The binder described here covers a mostly greasy patch on its target, the putative pre-16S rRNA nuclease from Helicobacter sp. 15-1451. One side of the patch is built from strand residues, Phe19, Tyr21, Ile24, Cys25, Val26 and Pro27. The other side is helical, with Leu110, Leu113, Leu116 and Val117 forming an oily stripe and the charged Lys109 and Glu120 beside it. No binding effect below has been measured; structures and outcomes alike are computed predictions.

Target sequence: MTQHIVAFDLGLKRIGVAFCYQNICVPLEPILRINRHQAAQECRKVLEQKKAELLVLGISLDSSSTDENQRRCEHFVSLLKISIPVVYVDEWGSSKEVAVGFKDKRDGKLDSLAALVILERFLLNHTKI

Starting binder sequence: MDEIEEYERIFREIMEEFRKLAGKNGRNSKFVEELFKIAEEFFEELIEEARRSGRRGVLRALRRIIIIMLRLLRRLR

Backbone model:
Amino acid sequence: MTQHIVAFDLGLKRIGVAFCYQNICVPLEPILRINRHQAAQECRKVLEQKKAELLVLGISLDSSSTDENQRRCEHFVSLLKISIPVVYVDEWGSSKEVAVGFKDKRDGKLDSLAALVILERFLLNHTKI
Amino acid sequence: MDEIEEYERIFREIMEEFRKLAGKNGRNSKFVEELFKIAEEFFEELIEEARRSGRRGVLRALRRIIIIMLRLLRRLR
């Protein structure tokens, strides 16, 4: 039974972070993206600190840049150097509608709301975990 | 009661229900309480930003967070 789930929302400047323990889901501090390796290292630390058993990653499939987004996500995962399962969730539908309202962020915590939506969407589709 | 105060009241009710359901399901450990405190701190910081800035975009974000949290609460049922 999967007890510890982390979600990332890969933004341009920040990575949104959310954590779920036994269906209790919370947003966490986002990770500032200075460079790809620094961001991956900080994401790996979150996965280790939360003893993550599953990573849920949001992917946008809403544009002609879908192949680029997919390659970017796969590269990010390769930098994490982890052995836990990774599940991709399409964030376009309900996730994008929520995220649009948060693009006028004043602190980084709003980035993690998109990650929380990604977790909620994952749980909706995988209710028997 | 202004809109921000209403969101604060609703959020407190949501967190009360989360704690109630966690206790009912045997999930009232120290670790779970730390998670609830993280969520409360996150919301409180957004409330402070809403009061400081008065921006309608932040108010819309608060409303959407409440909707998301209500959806998550229903999943614990």

The binder is a 77-residue minibinder of three helices, and in the starting model helices 2 and 3 do most of the work. On helix 2, the binder's Phe31, Val32, Leu35 and Phe36 cover the strand residues, Phe42 sits against the target's Pro27, Lys109 and Leu113, and Glu45 forms a salt bridge with Lys109. On helix 3, Ile65, Ile68 and Leu72 run along the target's helical side. Each step below mutates the best design so far, called the incumbent.

The first step is R55K/R64S/L76Y. In the binder, Arg55 has no lasting contact, Arg64 only grazes the target's Val98, and Leu76, near the end of helix 3, rests against Asn23 and Ile24. The triple variant should, by prediction, bind the target far less tightly than the incumbent, which stays. The model gives no trustworthy pose, so new contacts cannot be read. Tyrosine is bulkier and more polar than leucine, which may suit position 76 poorly, but the three mutations cannot be separated.

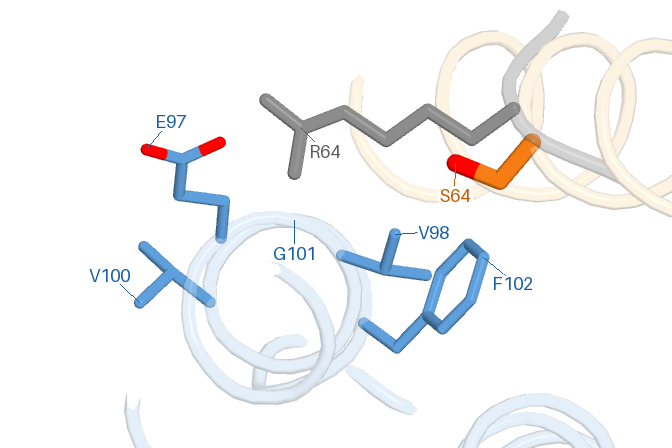
Close-up of R64S, the variant laid onto the earlier design's pose, with the old side chain gray, the new one orange and the target's Glu97, Val98, Val100, Gly101 and Phe102 blue. Each close-up shows one of several predicted models, with close polar atoms joined by dashes; a bond that most other predictions lack is treated as absent in the text.

Next comes L35R/R64T/L72M. Leu35 lies mid-helix 2 against the target's Phe19, Tyr21, Ile24 and Val26; Arg64 grazes Val98; Leu72 touches Cys25 and Glu120. Relative to the incumbent, predicted binding deteriorates sharply, and the mutations are dropped. Again no reliable pose emerges. A likely contributor is the positive charge that L35R brings to a greasy site, though the company it keeps leaves this unproven.

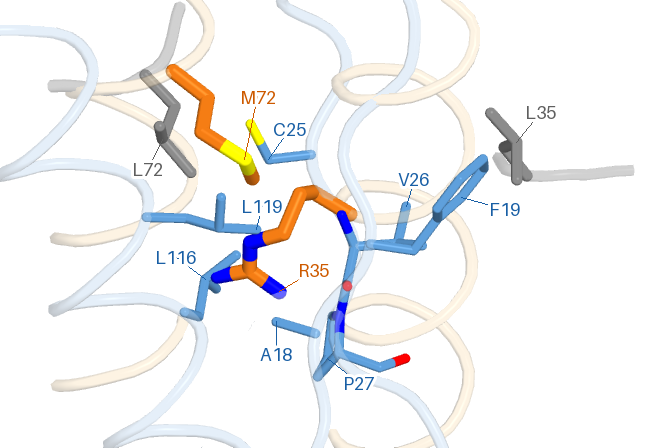
Close-up of L35R and L72M, the variant laid onto the earlier design's pose, with the target's Ala18, Phe19, Cys25, Val26, Pro27, Leu116 and Leu119.

The third step is a single mutation, I68M. Ile68, on helix 3, nestles against the target's Leu116 and Val117. If I68M goes ahead, the incumbent is predicted to be by far the better binder, so it stays. The model cannot place the variant with confidence. Both side chains are hydrophobic, so polarity is not the issue; the longer, more flexible methionine may simply fit less well.

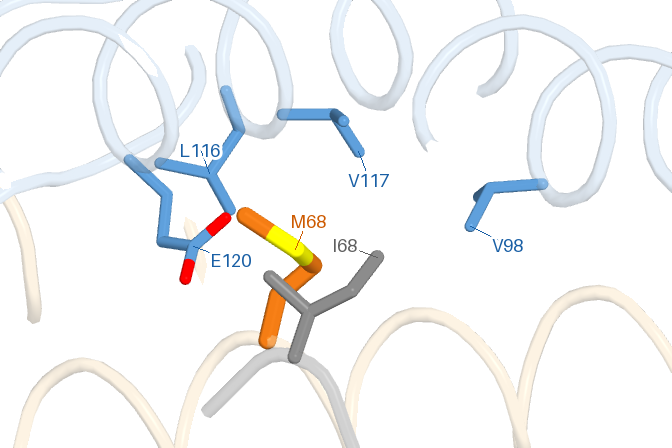
Close-up of I68M, the variant laid onto the earlier design's pose, with the target's Val98, Leu116, Val117 and Glu120.

L72N returns to position 72, where Leu72 touches the target's Cys25 and Glu120. If this mutation is applied to the binder, binding is predicted to go up, and L72N is carried forward. Asn72 now sits against Ile24 and Cys25, and its side chain hydrogen-bonds to the backbone of Cys25. The whole pose shifts too, with the binder's Asn28 gaining a hydrogen bond to Tyr21. A polar side chain that can satisfy exposed backbone probably helps here.

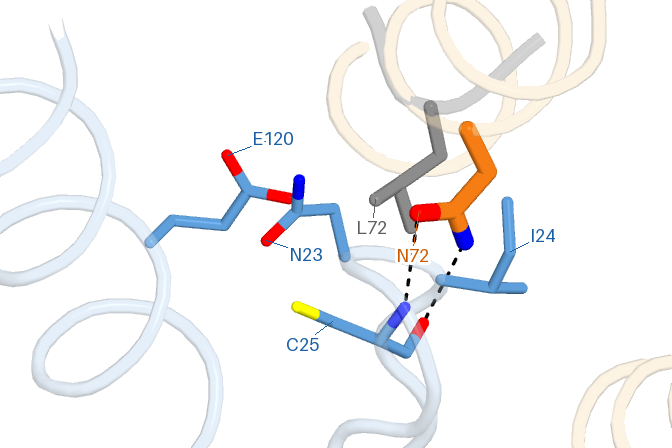
Close-up of L72N, the old binder laid onto the new pose, with the target's Asn23, Ile24, Cys25 and Glu120.

F42H/R55S/R75L follows. Phe42 covers the target's Pro27 and Lys109, Arg55 touches nothing steadily, and Arg75 hydrogen-bonds to the backbone of Asn23 while forming a salt bridge with Glu120. Versus the incumbent, the triple variant is predicted to bind far worse, and it is discarded. No dependable pose is available. R75L necessarily removes the charge that pairs with Glu120, and F42H swaps a greasy ring for a more polar one; either could contribute.

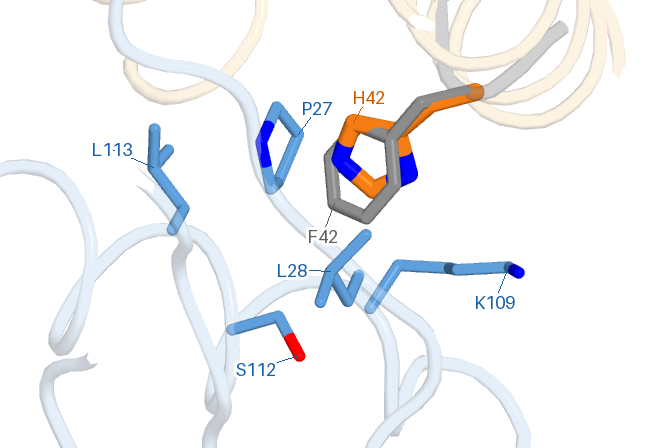
Close-up of F42H, the variant laid onto the earlier design's pose, with the target's Pro27, Leu28, Lys109, Ser112 and Leu113.

F31I acts near the start of helix 2, where Phe31 lies against the target's Phe19 and Tyr21. The F31I variant should, by prediction, bind the target more tightly than the incumbent, and it takes over that role. Yet Ile31 keeps only Tyr21, and the binder's Leu35 lets go of Tyr21 as well. The listed contacts do not explain the gain.

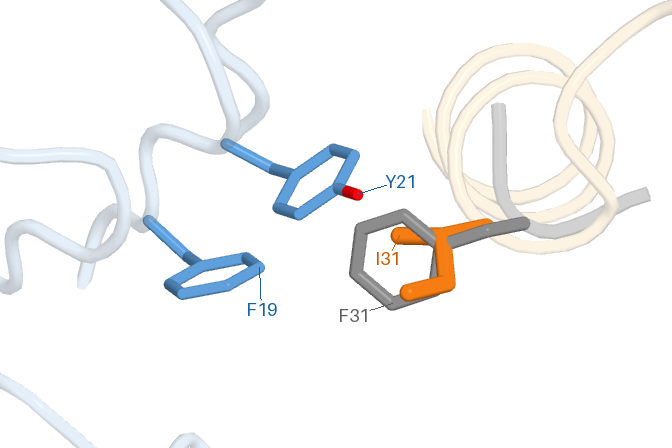
Close-up of F31I with the target's Phe19 and Tyr21.

A39E/F42I/E49K changes three positions along helix 2. Ala39 only brushes the target's Val26, Phe42 covers Pro27 and Lys109, and Glu49 sits uncomfortably near Asp107, another acid. Relative to the incumbent, predicted binding deteriorates, and the incumbent stands. Lys49 does pair with Asp107 and reach Leu110, while Ile42 holds Pro27 and Lys109 and adds Leu110. Glu39, however, places a charge against greasy Val26, a plausible cost that may outweigh those gains.

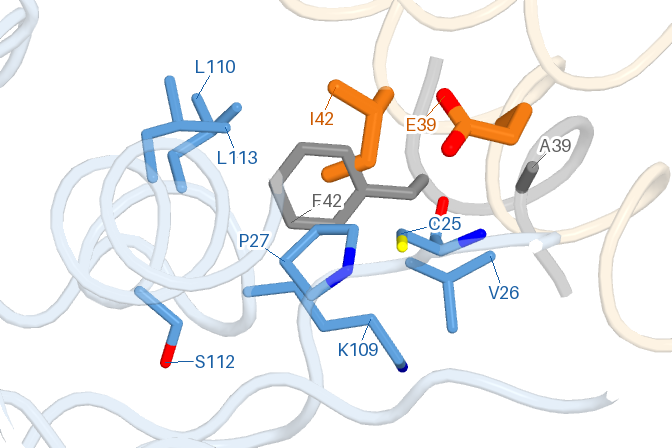
Close-up of F42I and A39E with the target's Cys25, Val26, Pro27, Lys109, Leu110, Ser112 and Leu113.

F42V tests position 42 alone, with Phe42 still against the target's Pro27 and Lys109. If it goes ahead, the incumbent is expected to be the better binder, and so it is kept. Val42 still meets both residues, and neighboring side chains even pick up contacts with Val26, Leu110 and Leu113. The likely loss is bulk: valine is smaller than phenylalanine and has no aromatic ring.

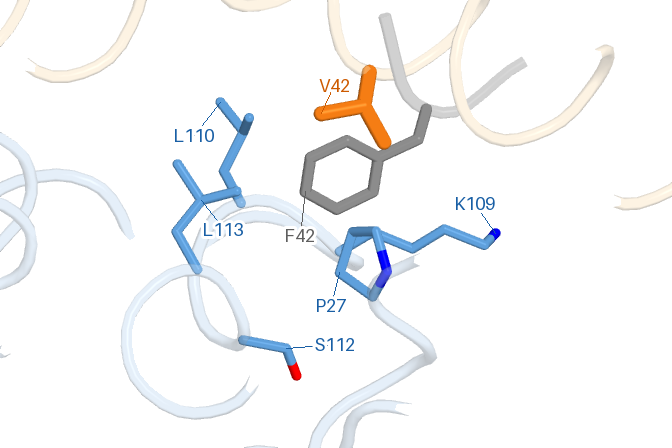
Close-up of F42V with the target's Pro27, Lys109, Leu110, Ser112 and Leu113.

I65P places a proline within helix 3, where Ile65 lightly meets the target's Leu113. If the mutation is applied, binding is predicted to stay roughly flat, and the incumbent is retained. Pro65 contacts Leu113 and Val117 in a shifted pose. Helix 1 gains contacts with Ile24 and Val26, but Phe36, Arg64 and Ile68 each lose one, so gains and losses may cancel. Proline usually disfavors the middle of a helix, so this result deserves caution.

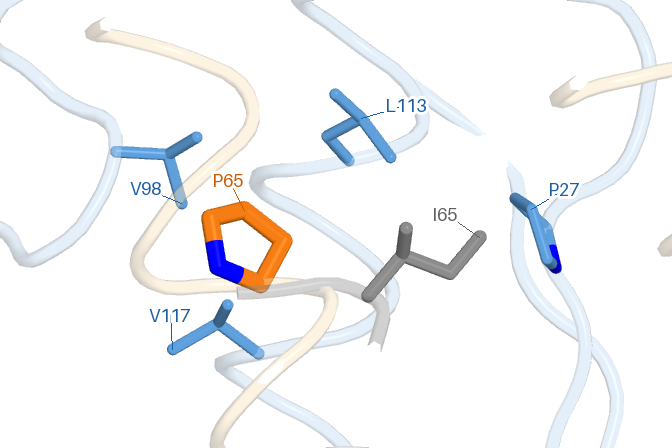
Close-up of I65P with the target's Pro27, Val98, Leu113 and Val117.

L46Y/R60T/N72Y replaces Leu46, which rests on the target's Leu110; Arg60, which skims Glu97, Val100 and Gly101; and Asn72, with its hydrogen bond to the backbone of Cys25. Versus the incumbent, the variant is predicted to bind far worse, and it goes no further. Without a credible pose, the cause stays open. Tyrosine is much larger than asparagine and may not fit where Asn72 does.

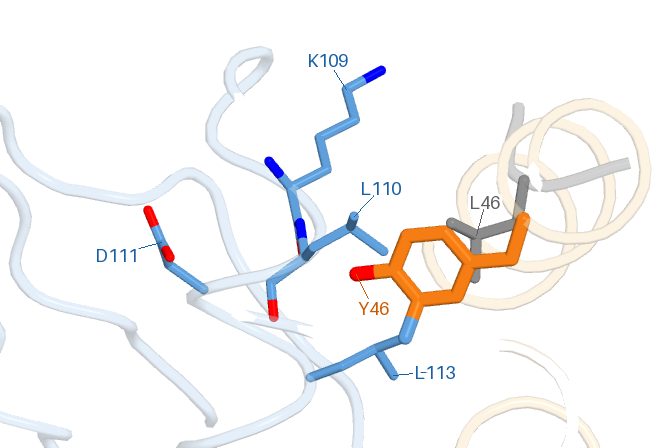
Close-up of L46Y with the target's Lys109, Leu110, Asp111 and Leu113.

S29R/F42L/R75K alters Ser29, a loop residue just within reach of the target's Tyr21; Phe42, against Pro27 and Lys109; and Arg75, bound to the backbone of Asn23 and to Glu120. The variant should, by prediction, bind the target far less tightly than the incumbent, which remains in place. The pose is again unreliable. Leucine keeps the greasy character of position 42 but not the ring, one possible weakness among three changes.

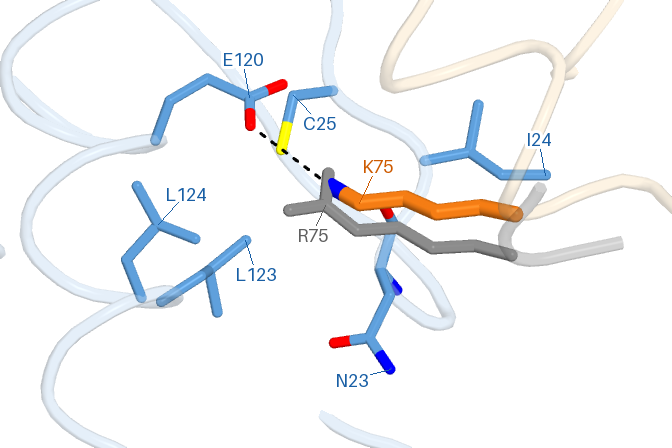
Close-up of R75K with the target's Asn23, Ile24, Cys25, Glu120, Leu123 and Leu124.

V58M falls near the start of helix 3, where Val58 has no lasting contact with the target. Relative to the incumbent, predicted binding improves, and V58M is carried forward. Met58 reaches the target's Phe102, and the binder's Arg55 now touches it too. The longer hydrophobic side chain probably helps by covering an aromatic residue that valine leaves alone.

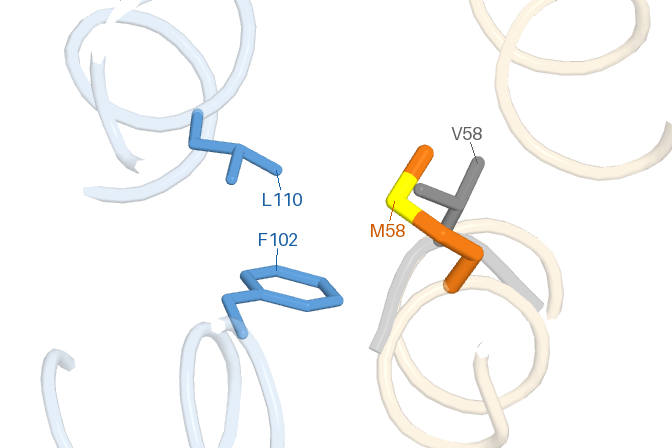
Close-up of V58M with the target's Phe102 and Leu110.

F42L/M58S/N72Y alters three working positions: Phe42 against the target's Pro27, Lys109 and Leu113, Met58 on Phe102, and Asn72 beside Ile24 and Cys25. If it goes ahead, the incumbent is predicted to be much the better binder, and it holds its place. No confident model shows the new contacts. Serine is too short and polar to replace methionine's greasy reach, but the blame cannot be divided.

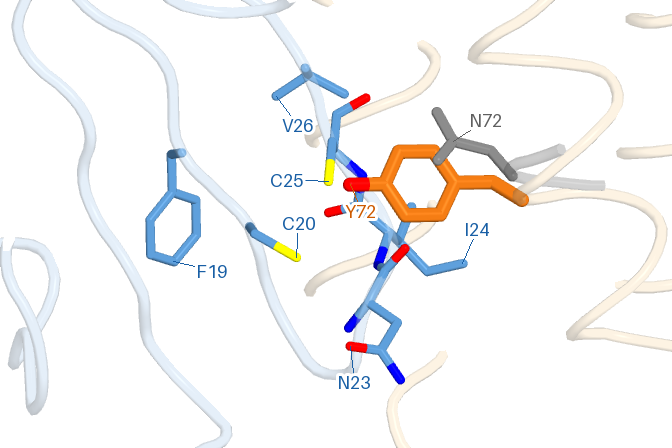
Close-up of N72Y, the variant laid onto the earlier design's pose, with the target's Phe19, Cys20, Asn23, Ile24, Cys25 and Val26.

F42Q isolates position 42 once more, where Phe42 meets the target's Pro27, Lys109 and Leu113. If it is applied, binding is predicted to go down steeply, and the mutation is rejected. Gln42 keeps only Pro27, and both Arg55 and Met58 lose Phe102. A polar amide is probably a poor substitute for a greasy ring here.

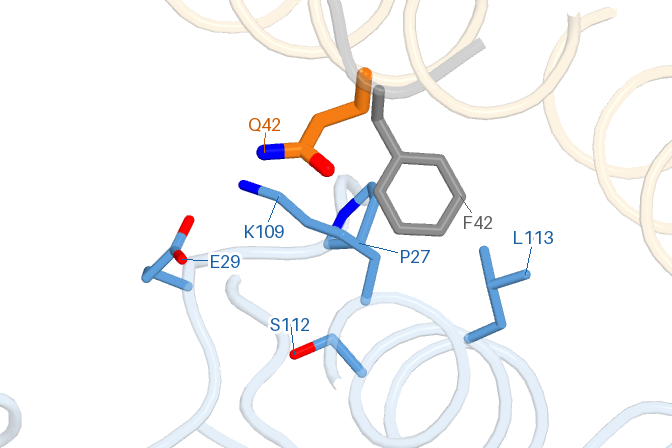
Close-up of F42Q with the target's Pro27, Glu29, Lys109, Ser112 and Leu113.

I65A trims Ile65, which now touches the target's Pro27 and Leu113. Versus the incumbent, the variant is predicted to bind worse, and it is set aside. Ala65 keeps Leu113 but loses Pro27. New contacts at Tyr21 and Ser112 apparently do not compensate for the smaller hydrophobic side chain.

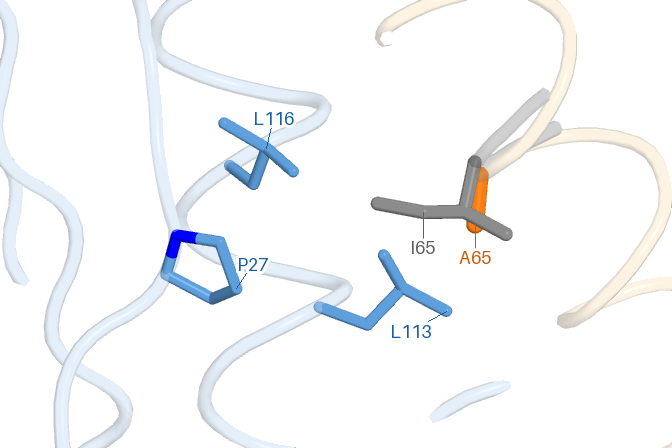
Close-up of I65A with the target's Pro27, Leu113 and Leu116.

K30E/L35A/R75K combines Lys30, which has no lasting contact; Leu35, against the target's Phe19, Ile24 and Val26; and Arg75, bound to Asn23 and Glu120. The variant should, by prediction, bind the target about as well as the incumbent, which is kept. Glu30 still touches nothing, Ala35 meets Phe19 and Lys50, and Lys75 barely reaches Leu124. The pose shifts so that Met15 and Phe18 of helix 1 cover Ile24 and Val26, which may offset the weakened hold at position 75.

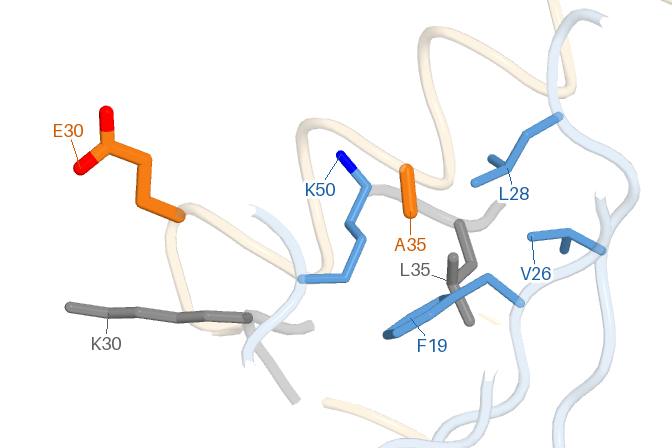
Close-up of L35A and K30E, the old binder laid onto the new pose, with the target's Phe19, Val26, Leu28 and Lys50.

R9A/L35A/I38E pairs the same alanine with different partners. Arg9, on helix 1, has no lasting contact, Leu35 covers the target's Phe19, Ile24 and Val26, and Ile38 sits on Leu28. Relative to the incumbent, predicted binding improves, and all three mutations are carried forward. Ala9 remains without contact, Ala35 meets Phe19 and Lys50, and Glu38 forms a salt bridge with Lys50. Helix 1 again moves onto Ile24 and Val26, while Arg55 and Met58 lose Phe102. The new pairing of opposite charges is a likely contributor, though not an isolated one.

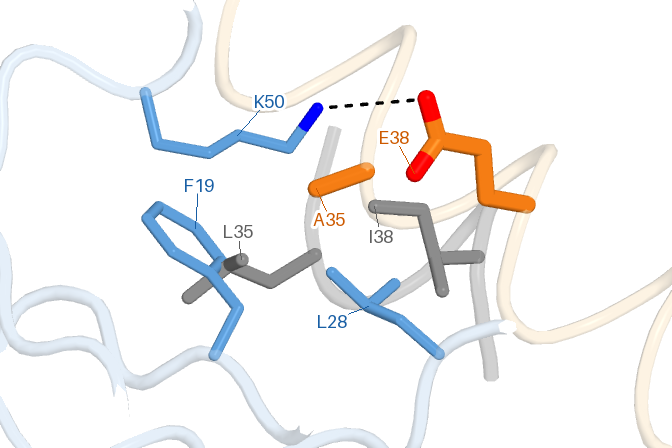
Close-up of L35A and I38E, the old binder laid onto the new pose, with the target's Phe19, Leu28 and Lys50.

This last variant is the overall best, and it is predicted to bind far better than the starting design. It carries R9A, F31I, L35A, I38E, V58M and L72N.

Final binder sequence: MDEIEEYEAIFREIMEEFRKLAGKNGRNSKIVEEAFKEAEEFFEELIEEARRSGRRGMLRALRRIIIIMLRNLRRLR

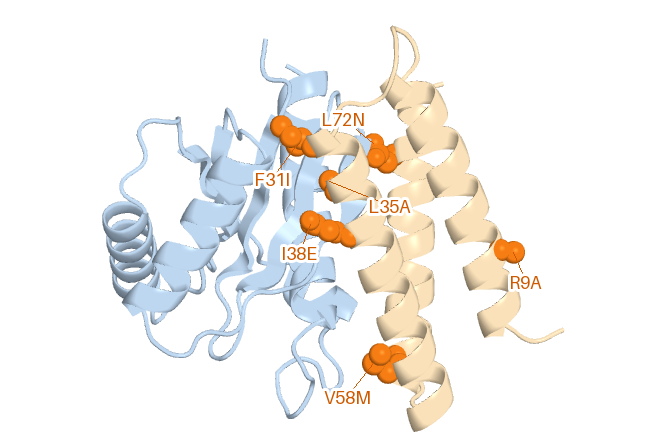
The whole final complex, with the target pale blue, the binder pale orange and the side chains that differ from the start shown as orange spheres.

Taken together, the predictions favor a binder that keeps greasy side chains over the target's oily patch and places polar or charged ones only where they find a partner. Position 42 carries the most consistent lesson: phenylalanine, set against Pro27 and Lys109, is preferred over every replacement tried. Valine and glutamine lose on their own, the polar one by more, while histidine, isoleucine and leucine lose only in combinations. On helix 3, isoleucine at 68 is strongly preferred to methionine beside Leu116, and position 65 needs more than alanine against Leu113; proline there looks neutral, but warrants doubt.

Polar chemistry pays at the edges. Asparagine at 72 suits the exposed backbone around Asn23 and Cys25, whereas tyrosine and methionine there appear only in losing combinations. Glutamate at 38 can pair with Lys50, and arginine at 75 with Glu120, though lysine at 75 is tolerated in one combination. Alanine at 35 appears to work when helix 1 closes over Ile24 and Val26, while arginine at 35 occurs only in a poor combination. Isoleucine at 31 is favored over phenylalanine for reasons the contacts leave unclear, and methionine at 58 helps when introduced, although its contact with Phe102 is gone from the final model. What to avoid, then, is shrinking or polarizing the side chain at 42, trimming 65 to alanine, and, more tentatively, setting an unpaired charge against Val26 and its greasy neighbors.